Engineer: The site on this Fis family transcriptional regulator from Acidovorax mixes greasy side chains, exposed strand backbone and a rim of lysines and arginines. How can a small helical binder cover the first without leaving the polar groups unsatisfied?

The target sequence: MADLTLERLRELLHYDPETGIFTRLIGVRGAAAGRQAGALDSYGYLRMSIDSKRYKNHRVAWFYVHGKWPAMMLDHINQVKTDNRIANLREVTASENVQNTSLMANNTSGYRGVTWSKKKQRWKAQIAVNQKRIVLGHFDTAEGAFMAYAKAANAIHTHNPNAAVVP

The starting binder: SSELERLLTLAAIVLVKLYQKDPEKANKIIDEHNAQVESEDVSAEKMREFLSFLKANFPELVAQAEEIMQ

Predicted structure:
């Protein structure tokens, strides 16, 4: 496993926790030293390449500051996906993610990846990975369904931190 | 209930990781899994059988998923 080390990261990039901005210390093809690192993906998150692998900026910010990758999904406290100041990032629990998700008008379950199945009379959990939909199953509670979703979403990043997750 | 939920979660992690590693192989397995879960209630016994299939074919991915469940 060729994982990015904290020492390598700090050699290549500087993170300013007060602005949330990464600046390249060493230039690469297509991105000169001194330039801000990161470009929007199709879901509104900033992503950047480090040693030919793609990463989400907010997860790298967490790793840069704490020295370890987040164990769960990260949330933007103010709901601005490009605001990657460390103070605006927190590791979510199932309960806390429900509260943040339920503030969104278009989520009827209050849980990301969780919908009520009228046919089954149970909570369905599903996740999309690079446009492939995986039905995780049907669960007795919305909380149980979300725990399955959250573990699956986090698994994308535990051994491949550059993979995309779609809610 | 909690056994079935654990087994569903473990299988979900394996399928996610399999799709990342080998999407062509994963597509068929995921399509069959999605169809089964959508069409009928999945029992703990059926999930144990599916996980045995996954362990026989993708032992490293199952081991990684078990580690994550810890």
């Amino acid at each position: 496993m060729a994982d990015l080390t904290l020492e390598r990261l700090r050699e290549l990039l500087h993170y300013d926790p007060e602005t949330g901005i990464f600046t390249r210390l060493i230039g690469v093809r297509g991105a000169a030293a001194g330039r801000q690192a990161g470009a929007l993906d199709s879901y509104g998150y900033l992503r950047m390449s480090i040693d030919s692998k793609r990463y989400k900026n907010h997860r790298v910010a967490w790793f840069y500051v704490h020295g370890k990758w987040p164990a769960m999904m990260l949330d933007h406290i103010n709901q601005v996906k490009t605001d990657n100041r460390i103070a605006n990032l927190r590791e979510v629990t199932a309960s806390e993610n429900v509260q943040n998700t339920s503030l969104m008008a278009n989520n009827t379950s209050g849980y990301r990846g969780v919908t009520w199945s009228k046919k089954k009379q149970r909570w369905k959990a599903q996740i999309a990975v690079n446009q492939k939909r995986i039905v995780l199953g049907h669960f007795d509670t919305a909380e149980g369904a979300f725990m399955a979703y959250a573990k699956a979403a986090n698994a994308i990043h535990t051994h491949n931190p550059n993979a995309a997750v779609v809610p | 209930s909690s056994e079935l939920e654990r087994l569903l979660t473990l299988a979900a992690i394996v399928l996610v990781k399999l799709y990342q590693k080998d999407p062509e192989k994963a597509n068929k397995i995921i399509d069959e899994h999605n169809a089964q879960v959508e069409s009928e209630d999945v029992s703990a016994e059926k999930m144990r059988e599916f996980l045995s299939f996954l362990k026989a074919n993708f032992p490293e991915l199952v081991a990684q998923a078990e580690e994550i469940m810890q």

Analyst: Every structure and binding effect here is inferred by computation, not observed. The binder has 70 residues, so any higher number belongs to the target. Each candidate is compared with the parent sequence, the best design so far.

Engineer: What happens with E5K, I13Q and N34L?

Analyst: This candidate is expected to be a much weaker binder, with no reliable placement on the target. In the parent, E5 lies against F139, I13 against K151, and N34 hydrogen-bonds to the backbone of R133 and V135. Leucine's side chain cannot make those bonds, but no mutation is isolated.

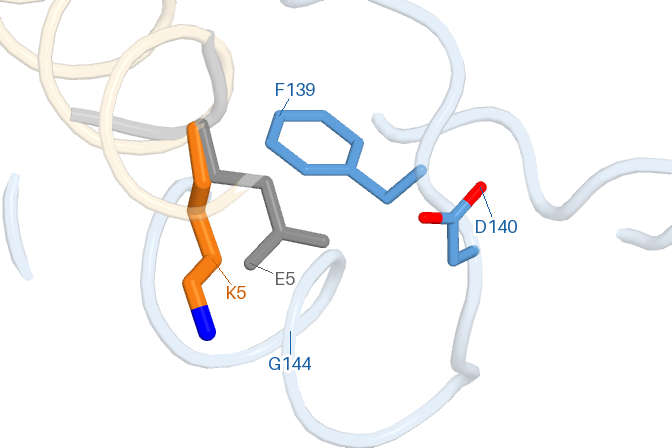
E5K on the parent's pose near F139 and D140, with the old side chain gray, the new one orange and target residues blue. Throughout, dashed lines are the polar contacts of just the one model drawn; the text counts only contacts that most of the models share.

Engineer: And I13V, in helix 1?

Analyst: Predicted binding is about the same. The smaller valine still meets K151, and D41 gains a salt bridge to R122. The parent stays.

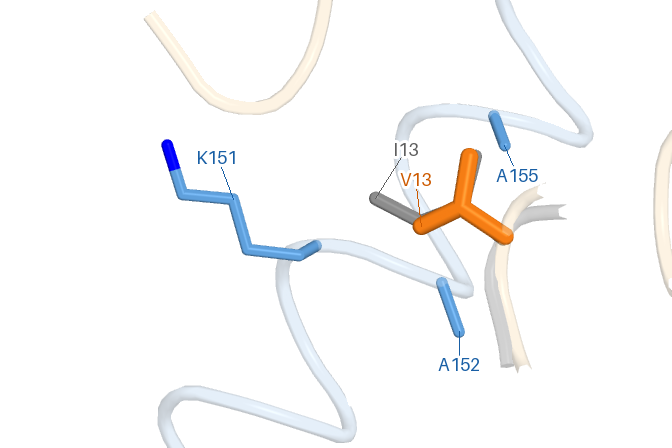
I13V beside target K151, A152 and A155.

Engineer: What about A44P, in helix 3?

Analyst: No real change is expected. Neither residue keeps contact with the target, which probably explains the tolerance, although L8 leaves F139.

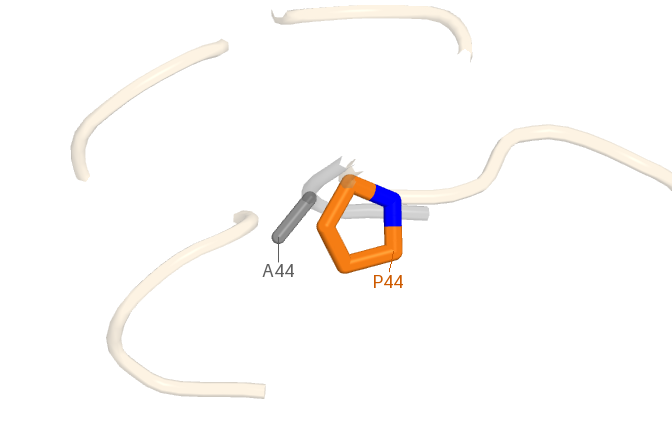
A44P, with no target residue close enough to draw.

Engineer: How do I13Q, V16I and E38V fare?

Analyst: They are expected to give a far weaker binder, without a credible docked structure. The parent's V16 nestles against V129 and I156, while E38 pairs with K124 and R133. Valine cannot form those salt bridges, though the other mutations may also contribute.

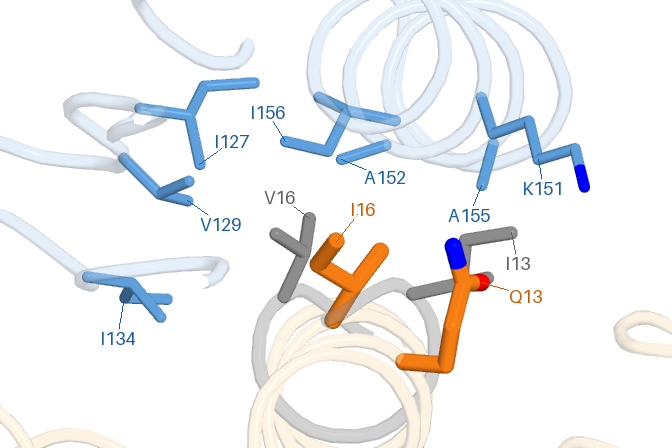
V16I and I13Q near target V129, I134, K151 and I156.

Engineer: What does T9G do?

Analyst: A weaker binder is expected. Threonine rests on A148 and K151, whereas glycine holds no lasting contact. The binder shifts, with A12 leaving L136 and I13 leaving K151, so T9 may help seat helix 1.

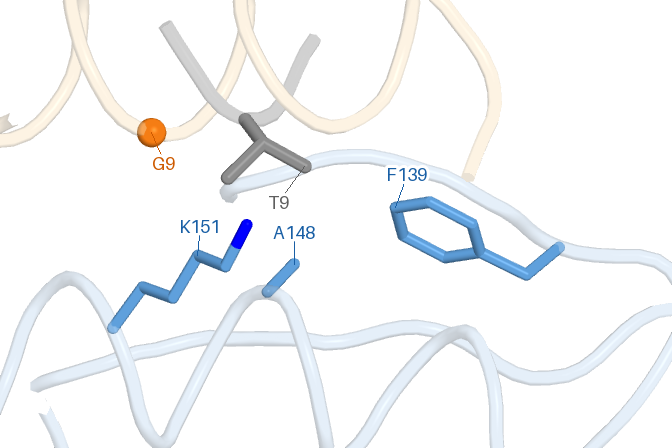
T9G near target F139, A148 and K151.

Engineer: Suppose we combine Q20V and N34M?

Analyst: The pair is expected to make a weaker binder. V20 touches I156 and N160, and M34 touches I134 and V135, but both give up hydrogen bonds to the target backbone, as does H33. The new packing apparently fails to repay that loss.

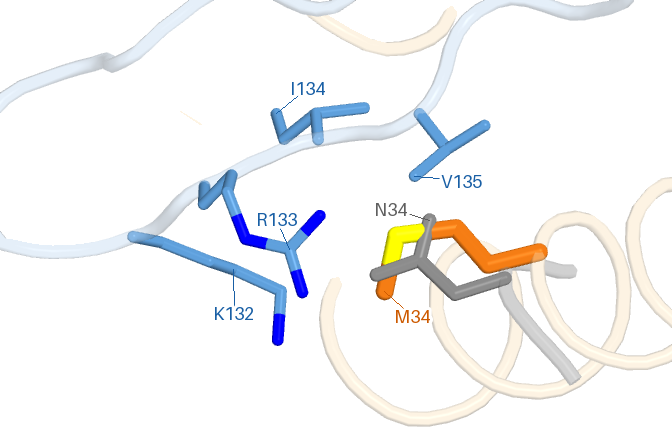
N34M beside target R133, I134 and V135.

Engineer: And I13Q with D31E and E38W?

Analyst: Expect a much weaker binder, for which no dependable pose emerges. D31 originally pairs with K132; glutamate keeps that charge, while tryptophan removes E38's. Every candidate with I13Q so far fares badly, but always alongside other mutations.

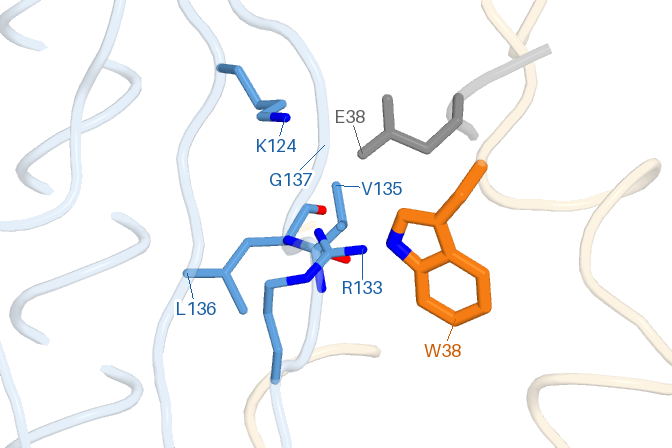
E38W on the parent's pose near target K124, R133 and V135.

Engineer: What about E38V with E40W?

Analyst: This too is expected to be a far weaker binder, and its placement is uncertain. In the parent, E38 makes its salt bridges and the backbone of loop residue E40 bonds to K120. Replacing both acids with hydrophobic residues plausibly suits this positive patch poorly.

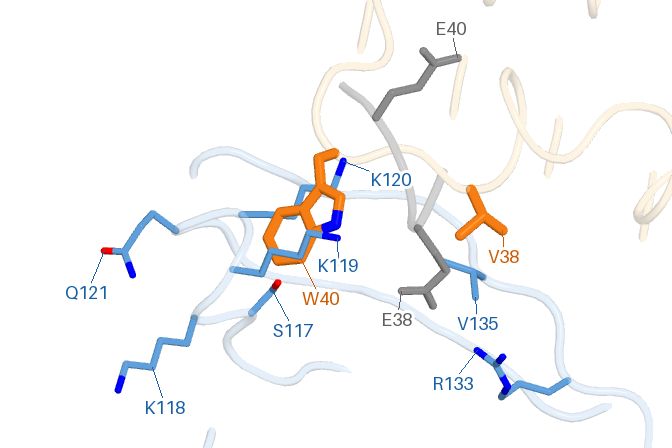
E38V and E40W on the parent's pose near target K120, R133 and V135.

Engineer: How does K17G compare?

Analyst: It is expected to be neither a stronger nor a weaker binder. K17 only grazes A155, so glycine probably sacrifices little, and contacts elsewhere come and go. We still keep the starting sequence.

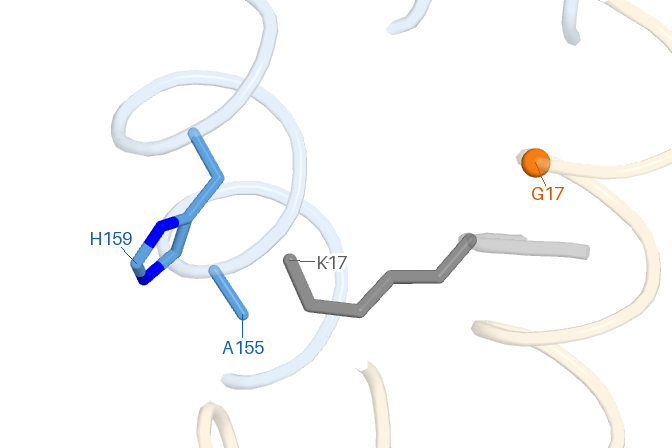
K17G near target A155 and H159.

Engineer: What comes of Q20M and H33N?

Analyst: This candidate is expected to be a stronger binder and becomes the parent sequence. At the end of the binder's contact with I156, position 20 gives up a backbone hydrogen bond, and the flexible methionine reaches V129 and H159 instead. N33 preserves histidine's bond to the V135 backbone. Better nonpolar coverage could explain the gain, but either mutation may be responsible.

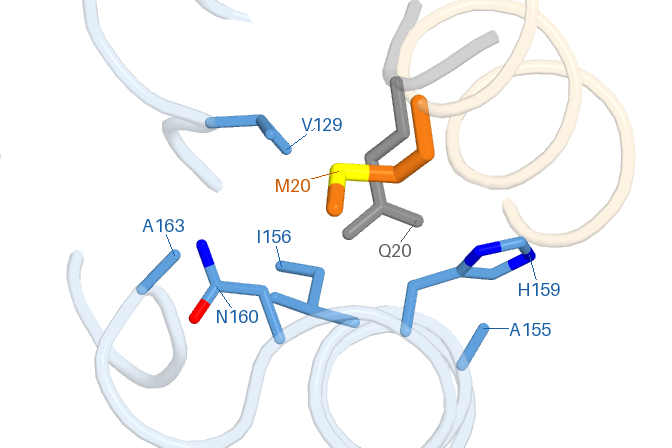
Q20M among target V129, I156 and H159.

Engineer: And E5L, L8M and Y19F?

Analyst: Together they are expected to yield a much weaker binder. L5 stays against F139 but loses glutamate's hydrogen bond to the D140 backbone. M8 adds G137 to its F139 contact, while F19 keeps K132 but loses V129. V16 and K17 also leave A155, suggesting a less snug helix 1.

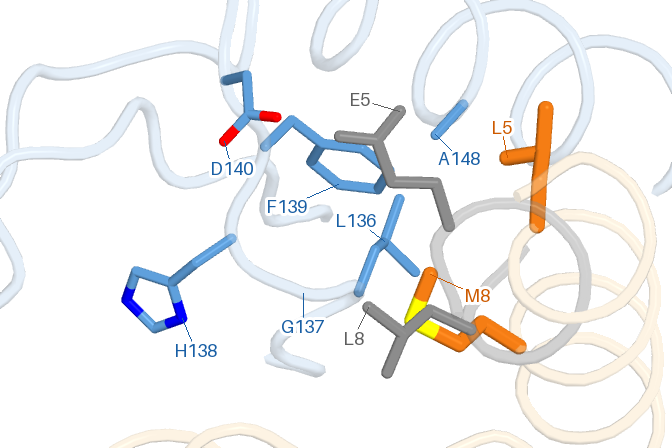
E5L and L8M near target G137, F139 and D140.

Engineer: What does I13V do in this parent?

Analyst: Here it is expected to give a stronger binder, and it is carried forward. Valine retains K151, while M20 reaches N160 and both I68 and M69 engage K151. The smaller side chain may let its neighbours settle closer. The same mutation was neutral before Q20M and H33N, so background matters.

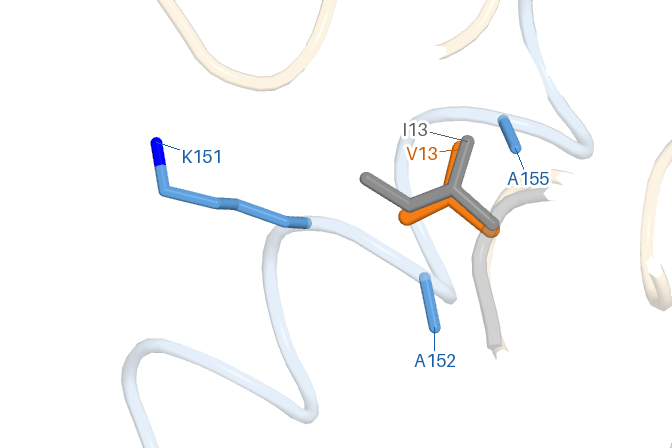
I13V near target K151, A152 and A155.

Engineer: What about L8T and A12G?

Analyst: Predicted binding is essentially unchanged, so the parent stays. L8 only brushes the strand from L136 to F139, and T8 settles against F139. Glycine loosens alanine's contact with L136. Gains around K120 may offset V16's loss of I134 and A155.

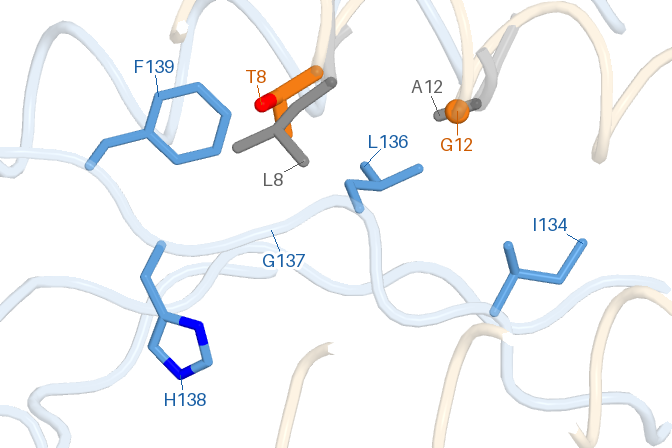
L8T and A12G beside target L136 and F139.

Engineer: And L8T and A12G with N27D?

Analyst: That combination is expected to be a stronger binder, and all three mutations enter the parent sequence. In helix 2, D27 turns a hydrogen bond with K132 into a salt bridge. T8 now hydrogen-bonds to the L136 backbone, as does T9's backbone, perhaps because G12, only skimming I134 and L136, leaves room. N27D alone separates this from the previous candidate, so it makes the difference in this background.

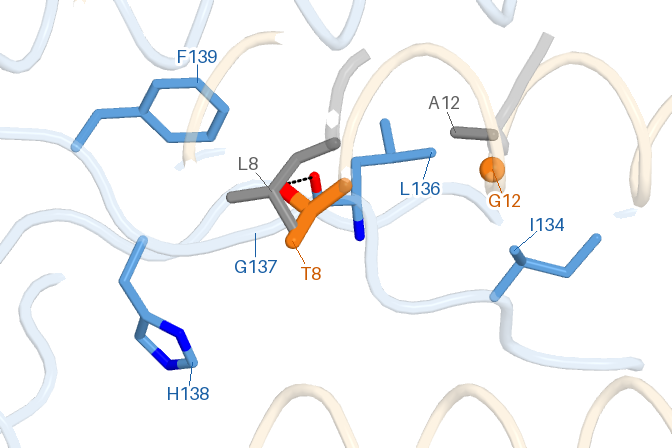
L8T and A12G near target I134, L136 and F139.

Engineer: How do E5Y and M69Q compare?

Analyst: A weaker binder is the expectation. Tyrosine spreads over H138, F139 and D140 and keeps the D140 backbone bond, but reduces E5's salt bridge with R122 to a hydrogen bond. Position 69 hardly meets K151 either way. The lost charge pair is a plausible cause, though V16 also leaves A155 and K17 loses its bond to T158.

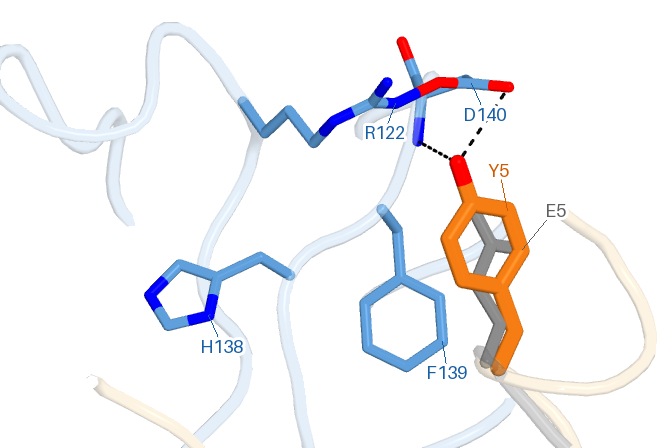
E5Y near target R122, H138, F139 and D140.

Engineer: What about E5L, E38G and I68V?

Analyst: This candidate is expected to be a weaker binder. L5 keeps only F139, G38 cannot pair with K124 or R133, and the shorter V68 in helix 4 holds K151 but loses A155. Each removes something, so the cost cannot be apportioned.

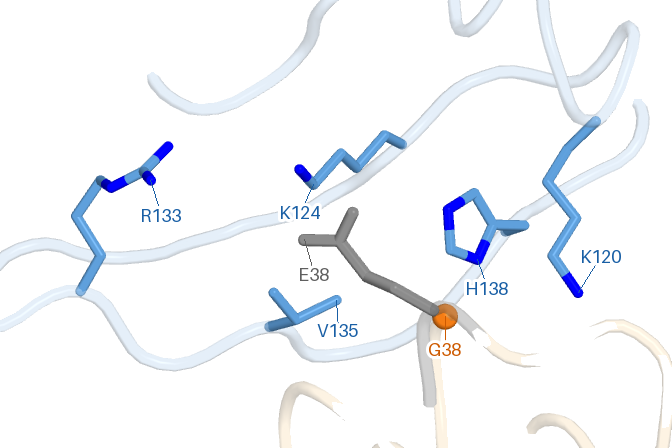
E38G near target K120, K124 and R133.

Engineer: And L15R, M20I and I30L?

Analyst: They are expected to produce a weaker binder. R15 swaps leucine's contact with I134 for a bond to the V135 backbone, I20 meets I156 instead of V129 and H159, and L30 loses K132 and I134. T8 and T9 also release L136. Uncovering the hydrophobic I134 probably contributes.

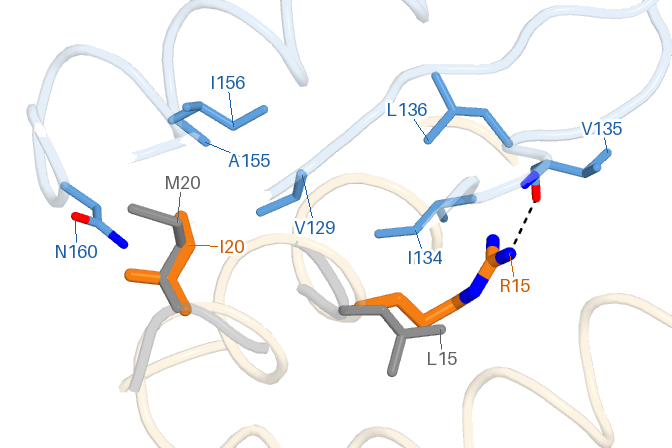
M20I and L15R near target V129, I134, V135 and I156, with the old binder laid onto the new pose.

Engineer: Which design is best overall?

Analyst: The one carrying L8T, A12G, I13V, Q20M, N27D and H33N. It is expected to be a far stronger binder than the start, with a confidently predicted interface.

Its sequence: SSELERLTTLAGVVLVKLYMKDPEKADKIIDENNAQVESEDVSAEKMREFLSFLKANFPELVAQAEEIMQ

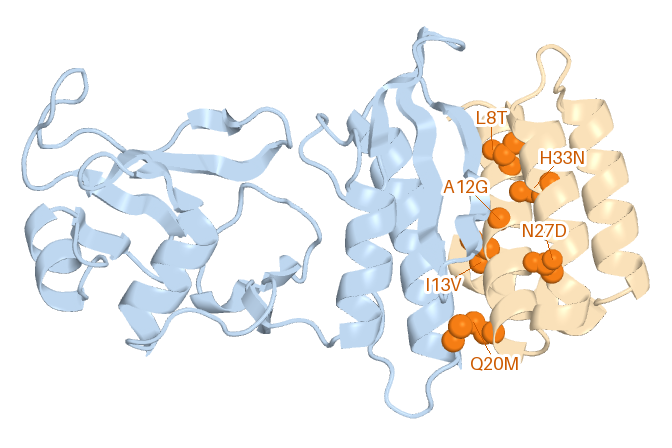
The final complex, with the target pale blue, the binder pale orange and side chains differing from the start as orange spheres.

Engineer: So what does this target want?

Analyst: The predictions favor nonpolar coverage of V129, I134 and the target helix from K151 to H159, supplied by the binder's V13, L15, V16, Y19, M20, I30 and I68. They favor small polar residues along the exposed strand: T8 and T9 at L136, with G12 nearby, and N33 and N34 at the R133 to V135 backbone. Acids suit the positive rim, with E5 facing R122, D27 and D31 facing K132, and E38 facing K124 and R133.

They disfavor glycine at 9 and, on evidence from combined mutations only, glutamine at 13, hydrophobic replacements for N34, and removing the acid at 5 or 38.